User: How does a small helical protein grip a surface where aromatic rings, polar backbone and charged side chains lie side by side? The target is a Surface-adhesin protein E-like domain-containing protein from Brevundimonas, and the design is a 63-residue minibinder.

Target: MLAILLAAALQTTAPQPDDHDLVLSSVGRFAVFADRTSLERDGEMVTIRALQVVEPGFEAGGRAYAGGWSNWRFDCAARTGDRLDFASLAEDGTEGPATPDSTPPAPVSPGGDMGDLFDIACAGARSEAETVTSVTAAVSRGRALLAELDGPGPTD

Starting binder: SEADRAAAEFAIGLIALASYASDRPELERKAEAFRGSPTFQRYREHFPDAEEDLEKLVERFKR

Folding the sequences together gives this model.
């Protein structure tokens, strides 16, 4: 009974888009893509999901992972950010259960992963920003970019 | 399953802690704190190689 209620309470009624609008936000430990199809605005508050892509070979419990989703809420006037939840993305595309994040909102410093994401969420992406239209494309492209940081040179 | 959930939470917990570590010493501090977390303890209950997994995966983020 309780598990059924929890599953129903967590189930969204929003349609799953066939395509995404994923904007490359930053590359470092992760290749981070902002999912603009997830963007919601309520006054000064903006929520947006970000996909964090990891290098191949990230395995735990016998399962390979491509990265994870973080669901962010930004206060565009106060310049604060709050990660609401996060969920794993398995190599096979399976999204794991959302894990709430109770960390309180914090100031967003200029630059870095959160600053770049804030700018996309609150001010919009730069016109030359790279975009992909699927999670699969984001994982593939993000891994190519990560390999460039560790490897001998650009591959594409 | 409980094991699959524990592994998924472990994986995303590592990604989450690495998101905010500005340098290697901070990453090491966050990883040590994670070792004491309920998320890691649940993972360890299901996976005997948990300490090795943690060390290997944290090392990937130090590059």
């Amino acid at each position: 009974m309780l598990a059924i209620l929890l599953a129903a309470a967590l189930q969204t009624t929003a349609p799953q888009p066939d395509d995404h609008d994923l904007v490359l936000s930053s590359v470092g430990r992760f290749a981070v893509f902002a999912d603009r199809t997830s963007l919601e605005r309520d006054g000064e508050m903006v929520t947006i999901r970000a996909l964090q892509v990891v290098e191949p070979g990230f395995e735990a419990g016998g399962r390979a992972y491509a990265g994870g989703w973080s669901n962010w809420r930004f206060d565009c006037a106060a310049r604060t950010g709050d990660r609401l939840d996060f969920a794993s993305l398995a190599e096979d595309g399976t999204e794991g259960p959302a894990t709430p994040d109770s960390t309180p909102p914090a100031p967003v410093s200029p630059g870095g992963d959160m600053g770049d994401l804030f700018d996309i969420a609150c001010a919009g992406a730069r016109s030359e920003a790279e975009t992909v239209t699927s999670v699969t494309a984001a994982v593939s492209r993000g891994r190519a970019l990560l390999a460039e940081l560790d490897g001998p040179g650009p591959t594409d | 399953s409980e094991a699959d959930r524990a592994a998924a939470e472990f994986a995303i917990g590592l990604i989450a802690l690495a998101s905010y570590a500005s340098d290697r010493p901070e990453l090491e501090r966050k990883a040590e704190a994670f070792r004491g977390s309920p998320t890691f303890q649940r993972y360890r209950e299901h996976f005997p190689d948990a300490e090795e997994d943690l060390e290997k995966l944290v090392e990937r983020f130090k590059r």

Reply: It has to bury greasy surface without stranding polar groups. All structures and outcomes here are computed predictions, untested by experiment.

User: Binder Ile12, in helix 1, rests on target Gly68, Phe86, Ala87 and Ser88. How does threonine in place of Ile12 affect recognition?

Reply: Predicted recognition suffers. Thr12 keeps Phe86 and hydrogen-bonds to the Ser88 backbone, but binder Ala8 loses its backbone hydrogen bond to target Tyr65. The new bond apparently cannot repay the lost contacts. The starting design remains the current lead.

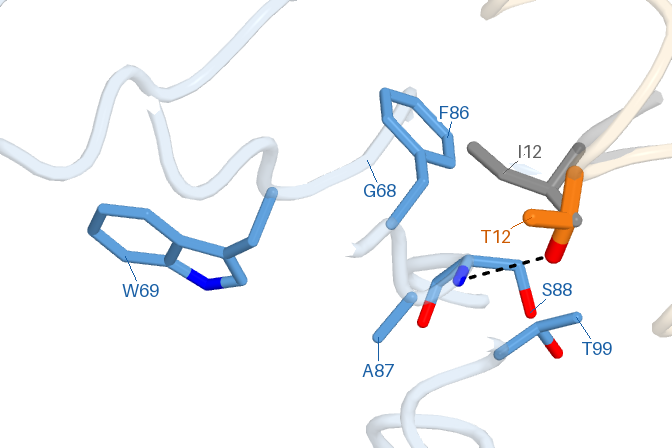
Threonine in place of Ile12 near target Gly68, Phe86 and Ser88, with the old side chain gray, the new one orange and target residues blue. Throughout, dashed lines are the polar contacts of just the one model drawn; only those that persist from model to model count as bonds in the text.

User: Binder Phe10 touches target Ala60, Ile15 nestles among target Phe30, Gln52, Val54, Phe58 and Gly67, and Leu27 grazes target Arg29. Do alanine in place of Phe10, valine in place of Ile15 and phenylalanine in place of Leu27 help or hurt?

Reply: They hurt badly in the prediction. The binder shifts, Val15 reaches only Phe30 and Phe58, and the other two make no lasting contact. Lost hydrophobic packing is a plausible cause, though no single substitution can be blamed.

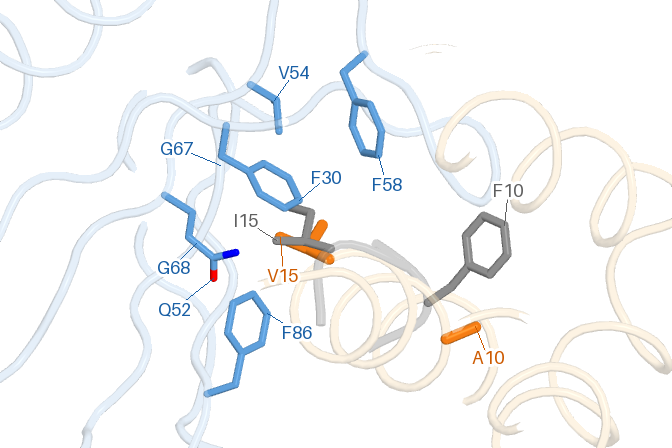
Valine in place of Ile15 and alanine in place of Phe10, with target Phe30, Val54 and Phe58.

User: Binder Ser19 hydrogen-bonds to target Gln52. Ala21 and Phe61 form backbone hydrogen bonds with target Arg29, and Phe61 also lies against it and target Phe30, Val54 and Phe58. With aspartate in place of Ser19, arginine in place of Ala21 and tyrosine in place of Phe61, how well does the mutant bind?

Reply: Probably less well, the prediction says. Asp19 keeps its bond, Arg21 trades Arg29 for a salt bridge with target Asp113, and Tyr61 gives up Val54 while bonding to target Glu55. Packing thins elsewhere, which the exposed polar pairs may fail to offset.

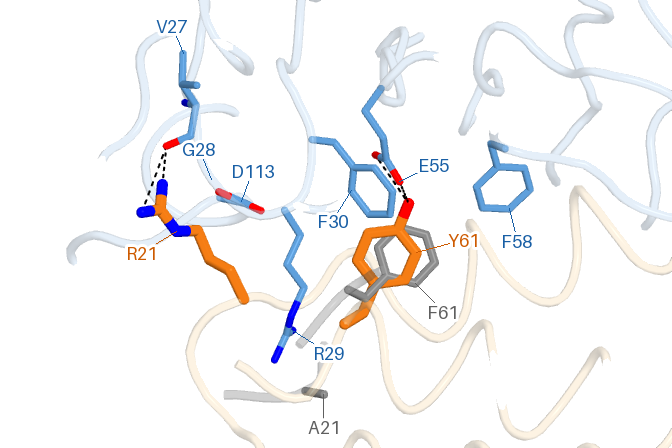
Tyrosine in place of Phe61 and arginine in place of Ala21, with target Arg29, Glu55 and Asp113.

User: Binder Leu27, in helix 2, only brushes target Arg29. Is the interaction likely to be reinforced by glutamine in place of Leu27?

Reply: No, it is predicted to be undermined. Gln27 has no stable partner on the target. The contacts explain little, but leucine may support the binder's own fold.

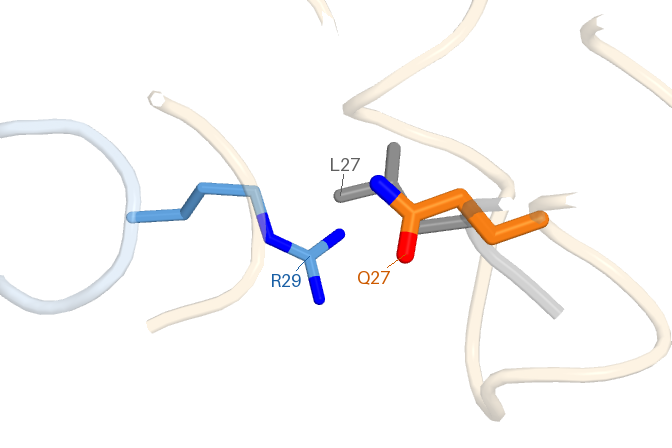
Glutamine in place of Leu27, with target Arg29.

User: Binder Arg60, in helix 4, hydrogen-bonds to the backbone of target Glu55 and Pro56 and leans on Gly57 and Phe58. Could you help me understand how phenylalanine in place of Arg60 affects recognition?

Reply: Predicted recognition looks essentially the same. The ring covers that same loop, suggesting that packing can stand in for the hydrogen bonds. The current lead stays.

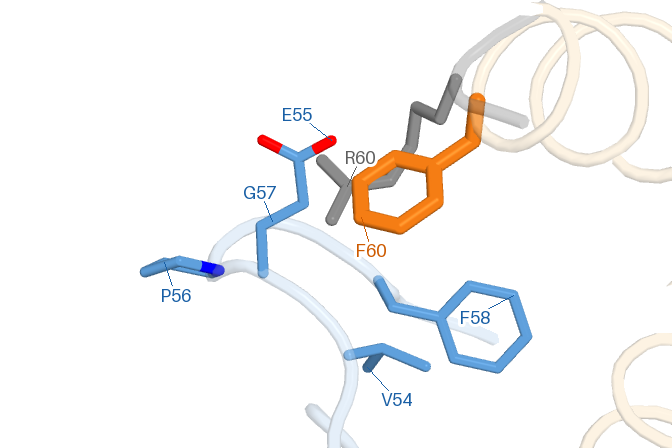
Phenylalanine in place of Arg60, with target Glu55, Pro56, Gly57 and Phe58.

User: Binder Arg60 bonds to that loop, and Phe61 lies against target Arg29, Phe30, Val54 and Phe58. Do methionine in place of Arg60 and leucine in place of Phe61 help or hurt?

Reply: They are predicted to help, and this mutant becomes the current lead. Met60 lies along target Glu55, Gly57 and Phe58. Leu61 loses Val54 but keeps the other contacts, including the Arg29 backbone bond. Flexible aliphatic chains may settle more easily around Phe58, though the credit belongs to the pair.

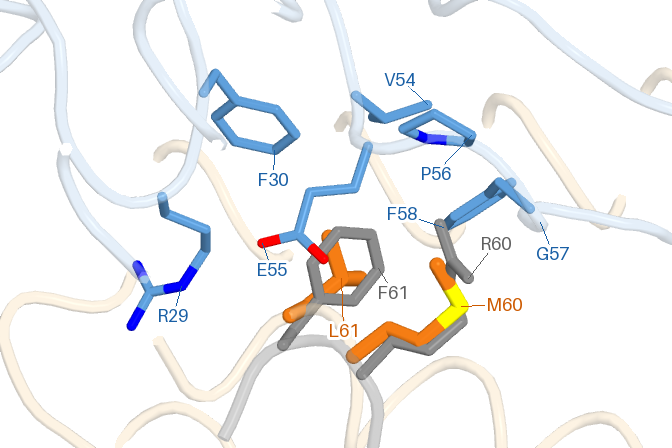
Leucine in place of Phe61 and methionine in place of Arg60, with target Arg29, Phe30 and Phe58.

User: Binder Ile12 still sits on target Gly68, Phe86, Ala87 and Ser88. With leucine in place of Ile12, how well does the binder bind?

Reply: Probably less well, by the prediction. Leu12 misses Gly68, and the bond between binder Ala8 and target Tyr65 disappears, as it does with threonine. Both side chains may disturb how the helix sits.

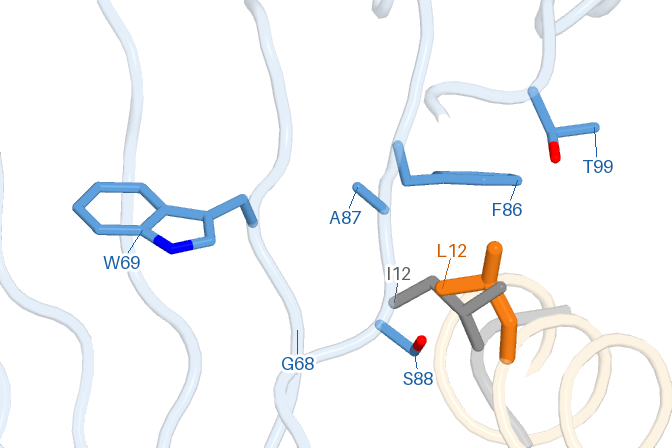
Leucine in place of Ile12, with target Gly68, Phe86, Ala87 and Ser88.

User: Binder Asp4 skims target Arg63 and Tyr65, while Ala16 touches target Phe86 and has a backbone hydrogen bond with Arg83. Is the interaction likely to be reinforced by phenylalanine in place of Asp4 and serine in place of Ala16?

Reply: No, it is predicted to be severely undermined. Phe4 meets target Arg63 and Thr94, and Ser16 keeps Phe86, but the Arg83 bond goes, as do bonds from binder Ala18 to target Arg29 and binder Ser19 to target Gln52. Either substitution could be unseating helix 1.

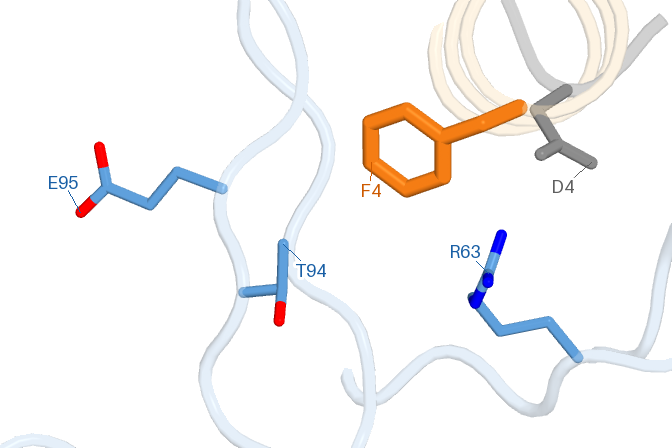
Phenylalanine in place of Asp4, with target Arg63, Thr94 and Glu95.

User: Binder Ala11 presses on target Tyr65, and Leu27 grazes target Arg29. What do glutamate in place of Ala11 and glutamine in place of Leu27 do to recognition?

Reply: Predicted recognition suffers greatly, and no dependable bound arrangement emerges. Gln27 alone costs less in the starting design, so Glu11 probably adds damage by forcing a charge into a snug aromatic spot.

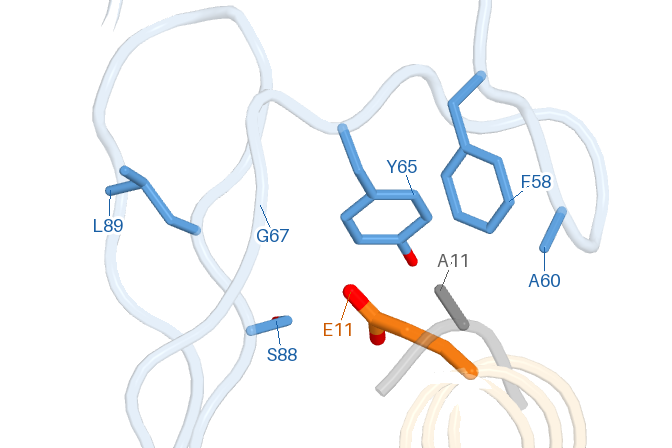
Glutamate in place of Ala11, with target Phe58, Ala60 and Tyr65.

User: Binder Ala16 contacts target Arg83 and Phe86, and Tyr20 rests on target Trp72 and Arg83. Do tryptophan in place of Ala16 and methionine in place of Tyr20 help or hurt?

Reply: They hurt, according to the prediction. Trp16 leans on Arg83 but loses the hydrogen bond and Phe86, while Met20 finds no lasting partner. The indole may be too bulky, but its effect is not isolated.

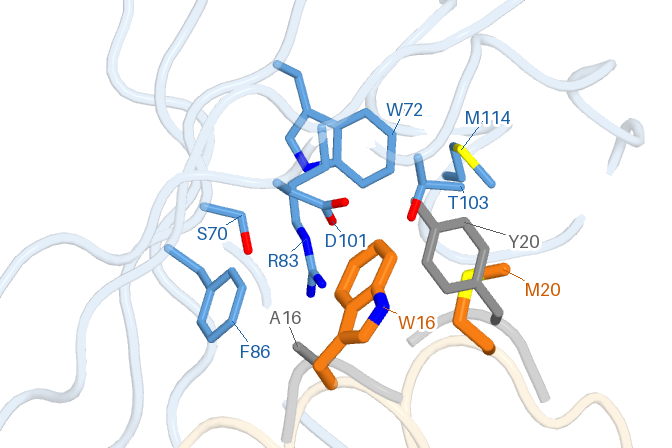
Tryptophan in place of Ala16 and methionine in place of Tyr20, with target Trp72, Arg83 and Phe86.

User: Binder Ala11 touches target Tyr65. Ala18 and Leu61 both bond to target Arg29 and touch Phe30, with Leu61 also reaching target Phe58. With glycine in place of Ala11, proline in place of Ala18 and isoleucine in place of Leu61, how well does the mutant bind?

Reply: Probably far less well, going by the prediction. Gly11 leaves Tyr65, Pro18 touches Arg29 and Phe30 without the hydrogen bond, and Ile61 keeps only its backbone bond. Glycine and proline may also destabilise helix 1, so several causes are possible.

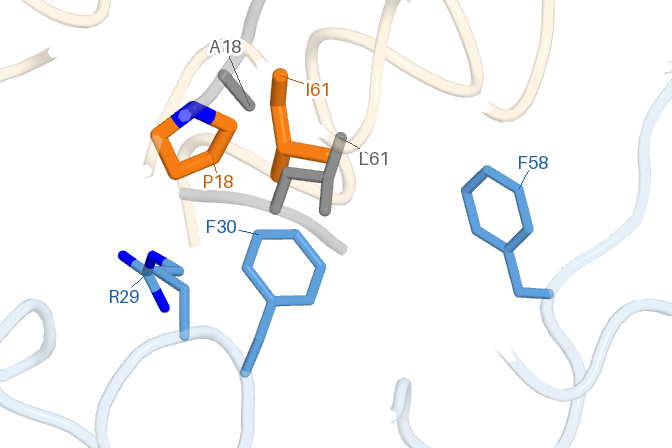
Isoleucine in place of Leu61 and proline in place of Ala18, with target Arg29, Phe30 and Phe58.

User: Binder Ile12 covers target Gly68, Phe86, Ala87 and Ser88. Is the interaction likely to be reinforced by glycine in place of Ile12?

Reply: Yes, it is predicted to be reinforced, making this the current lead. Gly12 hardly touches Phe86 and Ser88, but binder Ala8 gains a backbone hydrogen bond with target Ser88, and binder Glu9 reaches target Pro97. Removing the side chain probably lets the helix approach the strand. Isoleucine seems to fit tolerably, threonine and leucine less well, and no side chain best.

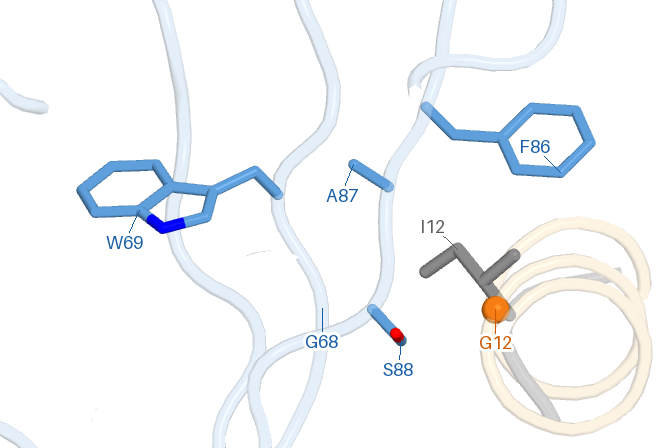
Glycine in place of Ile12, with target Gly68, Phe86 and Ser88.

User: Binder Thr39 in helix 3 and Glu59 in helix 4 have no regular target contacts. How do isoleucine in place of Thr39 and glycine in place of Glu59 affect recognition?

Reply: Predicted recognition is essentially unchanged, so neither is kept. Ile39 reaches target Phe86, Gly59 stays uninvolved, and binder Glu9 leaves target Pro97. These peripheral changes may cancel or simply matter little.

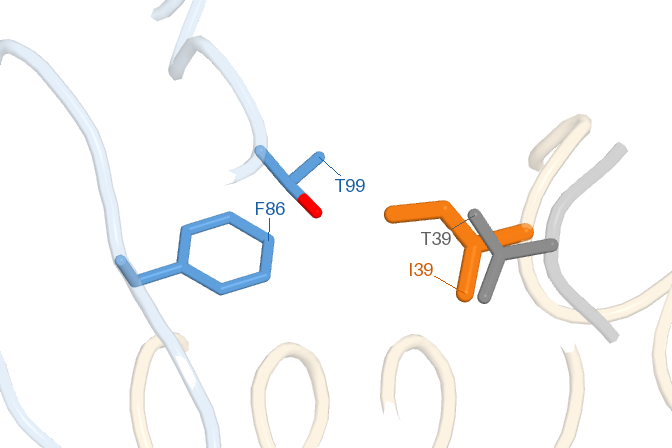
Isoleucine in place of Thr39, with target Phe86 and Thr99.

User: Binder Lys62, ending helix 4, has no lasting target contact. Does leucine in place of Lys62 help or hurt?

Reply: Neither, in the prediction. Leu62 also stays clear of the target, presumably burying nothing. The current lead stands.

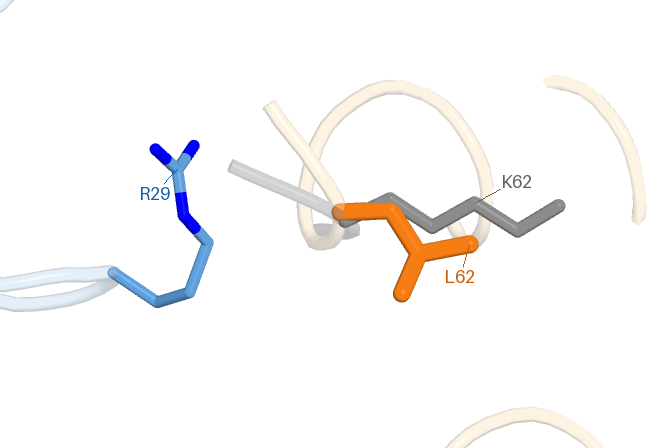
Leucine in place of Lys62, with target Arg29.

User: Binder Glu9 touches target Pro97, Leu14 brushes target Phe58, and Ala33 has no steady partner. With threonine in place of Glu9, valine in place of Leu14 and glutamate in place of Ala33, how well does the mutant bind?

Reply: Probably about as well, the prediction suggests, and none is carried forward. Thr9 only skims target Pro97 and Thr99, Val14 settles on Phe58, and Glu33 stays away. A small loss may balance a small gain.

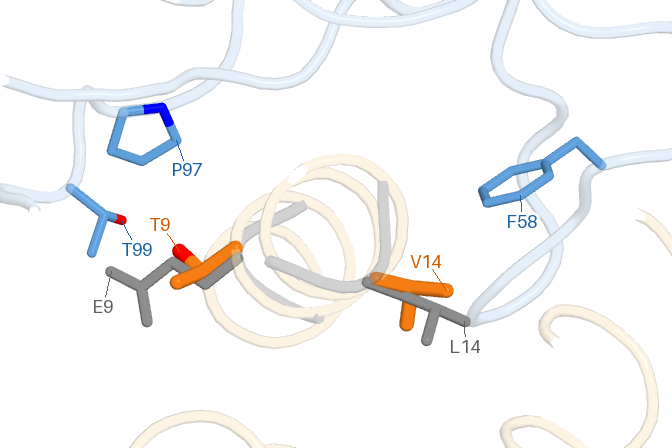
Threonine in place of Glu9 and valine in place of Leu14, with target Phe58, Pro97 and Thr99.

User: Binder Arg24, in helix 2, makes no consistent target contact. Is the interaction likely to be reinforced by aspartate in place of Arg24?

Reply: No, it is predicted to be left as is, and the current lead stays. Asp24 grazes target Arg29 without forming a salt bridge. Binder residues 19 and 20 gain backbone bonds to Arg29 while Ala18 loses its own, which looks like an even exchange.

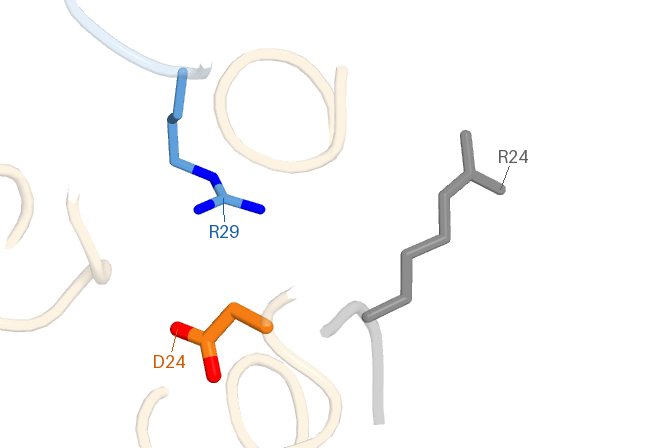
Aspartate in place of Arg24 near target Arg29, with the old binder laid onto the new pose.

User: Binder Phe10 touches target Ala60, and Ile15 sits among target Phe30, Gln52, Val54, Phe58 and Gly67. What do arginine in place of Phe10 and tyrosine in place of Ile15 do to recognition?

Reply: Predicted recognition suffers severely, with no reliable placement of the binder. Tyrosine may overfill the hollow, and arginine puts charge on a hydrophobic contact. Either could be responsible.

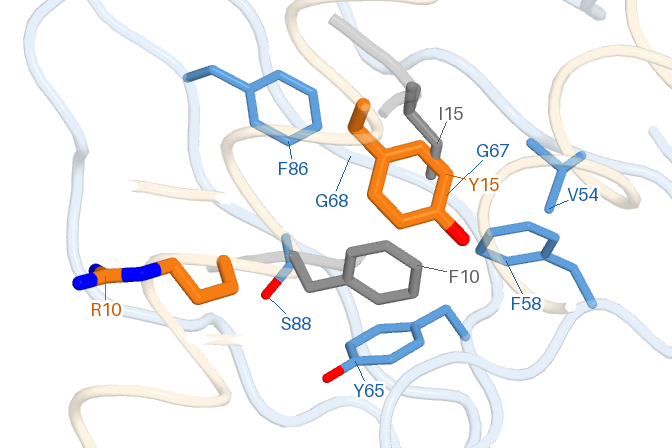
Tyrosine in place of Ile15 and arginine in place of Phe10, with target Val54, Phe58 and Tyr65.

User: Binder Tyr20 now lies on target Trp72, Arg83, Thr103 and Met114, while Pro25 and Lys56 have no stable partners. Do serine in place of Tyr20, glutamate in place of Pro25 and arginine in place of Lys56 help or hurt?

Reply: They are predicted to help, and the mutant becomes the current lead. Ser20 hydrogen-bonds to Arg83, Arg56 bonds to the backbone of target Glu59, and Glu25 stays off the interface. Binder Ser19 now nestles against target Phe30 and Gln52. The new bonds may outweigh the lost ring, but no substitution is tested alone.

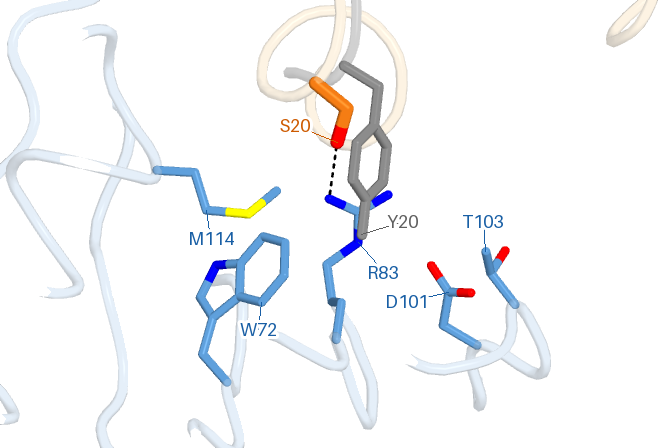
Serine in place of Tyr20, with target Trp72, Arg83, Thr103 and Met114.

User: Binder Gly12 lightly touches target Phe86, Ala87 and Ser88, and Leu57 rests on target Phe58. With leucine in place of Gly12 and isoleucine in place of Leu57, how well does the mutant bind?

Reply: Probably much less well, by the prediction. Ile57 keeps Phe58, and Leu12 meets target Phe86, Ala87 and Thr99, but backbone bonds from binder Ala8 to target Ser88 and binder Ala16 to target Arg83 vanish. Leucine probably props the helix away, consistent with its earlier result, although Ile57 may contribute.

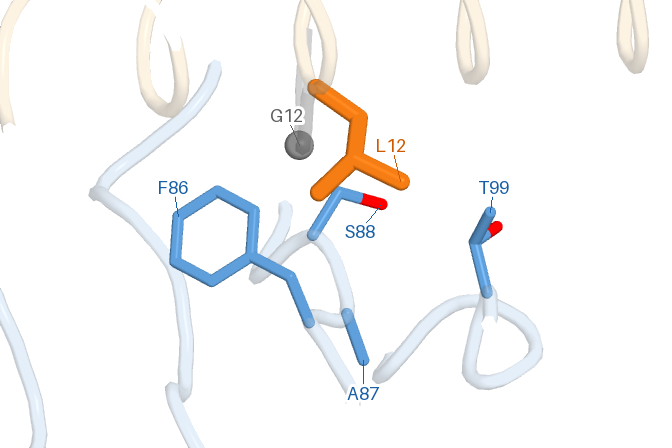
Leucine in place of Gly12, with target Phe86, Ala87, Ser88 and Thr99.

User: Which design comes out best overall?

Reply: The one carrying Gly12, Ser20, Glu25, Arg56, Met60 and Leu61. It is predicted to bind far better than the starting design, with a confidently modelled interface.

Final binder: SEADRAAAEFAGGLIALASSASDREELERKAEAFRGSPTFQRYREHFPDAEEDLERLVEMLKR

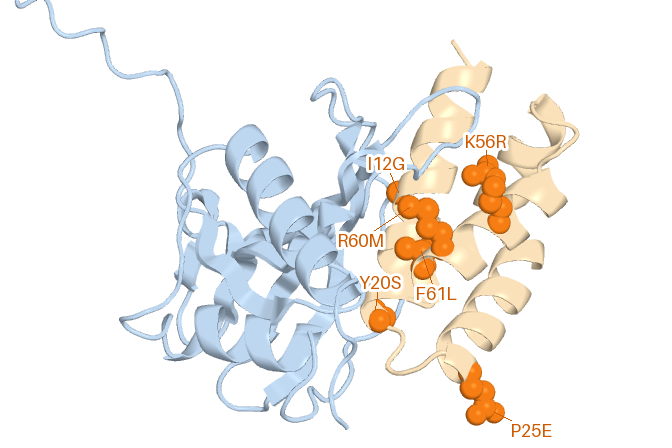
The final complex, with the target pale blue, the binder pale orange and side chains that differ from the start as orange spheres.

User: What does this target want from a binder?

Reply: The predictions favor a first helix lying close enough for its backbone to hydrogen-bond with target Tyr65, Ser88, Arg83 and Arg29. That suggests glycine at binder position 12, the best-isolated gain, and alanine at 11, 16 and 18. Binder Ile15 fills the hollow by target Phe30, Val54 and Phe58, while binder Phe10 covers target Ala60, though these two are only ever changed together.

On helix 4, they favor aliphatic chains around target Phe58, namely binder Leu57, Met60 and Leu61. At the edges, they favor binder Ser19 and Ser20 bonding to target Arg83, and binder Arg56 reaching the backbone of target Glu59.

They disfavor leucine or threonine at binder position 12 and glutamine at 27. On evidence from combined substitutions, they also argue against charge at 10 or 11, resizing 15, bulk at 16 and proline at 18. Added hydrophobic groups at the periphery bring no predicted gain.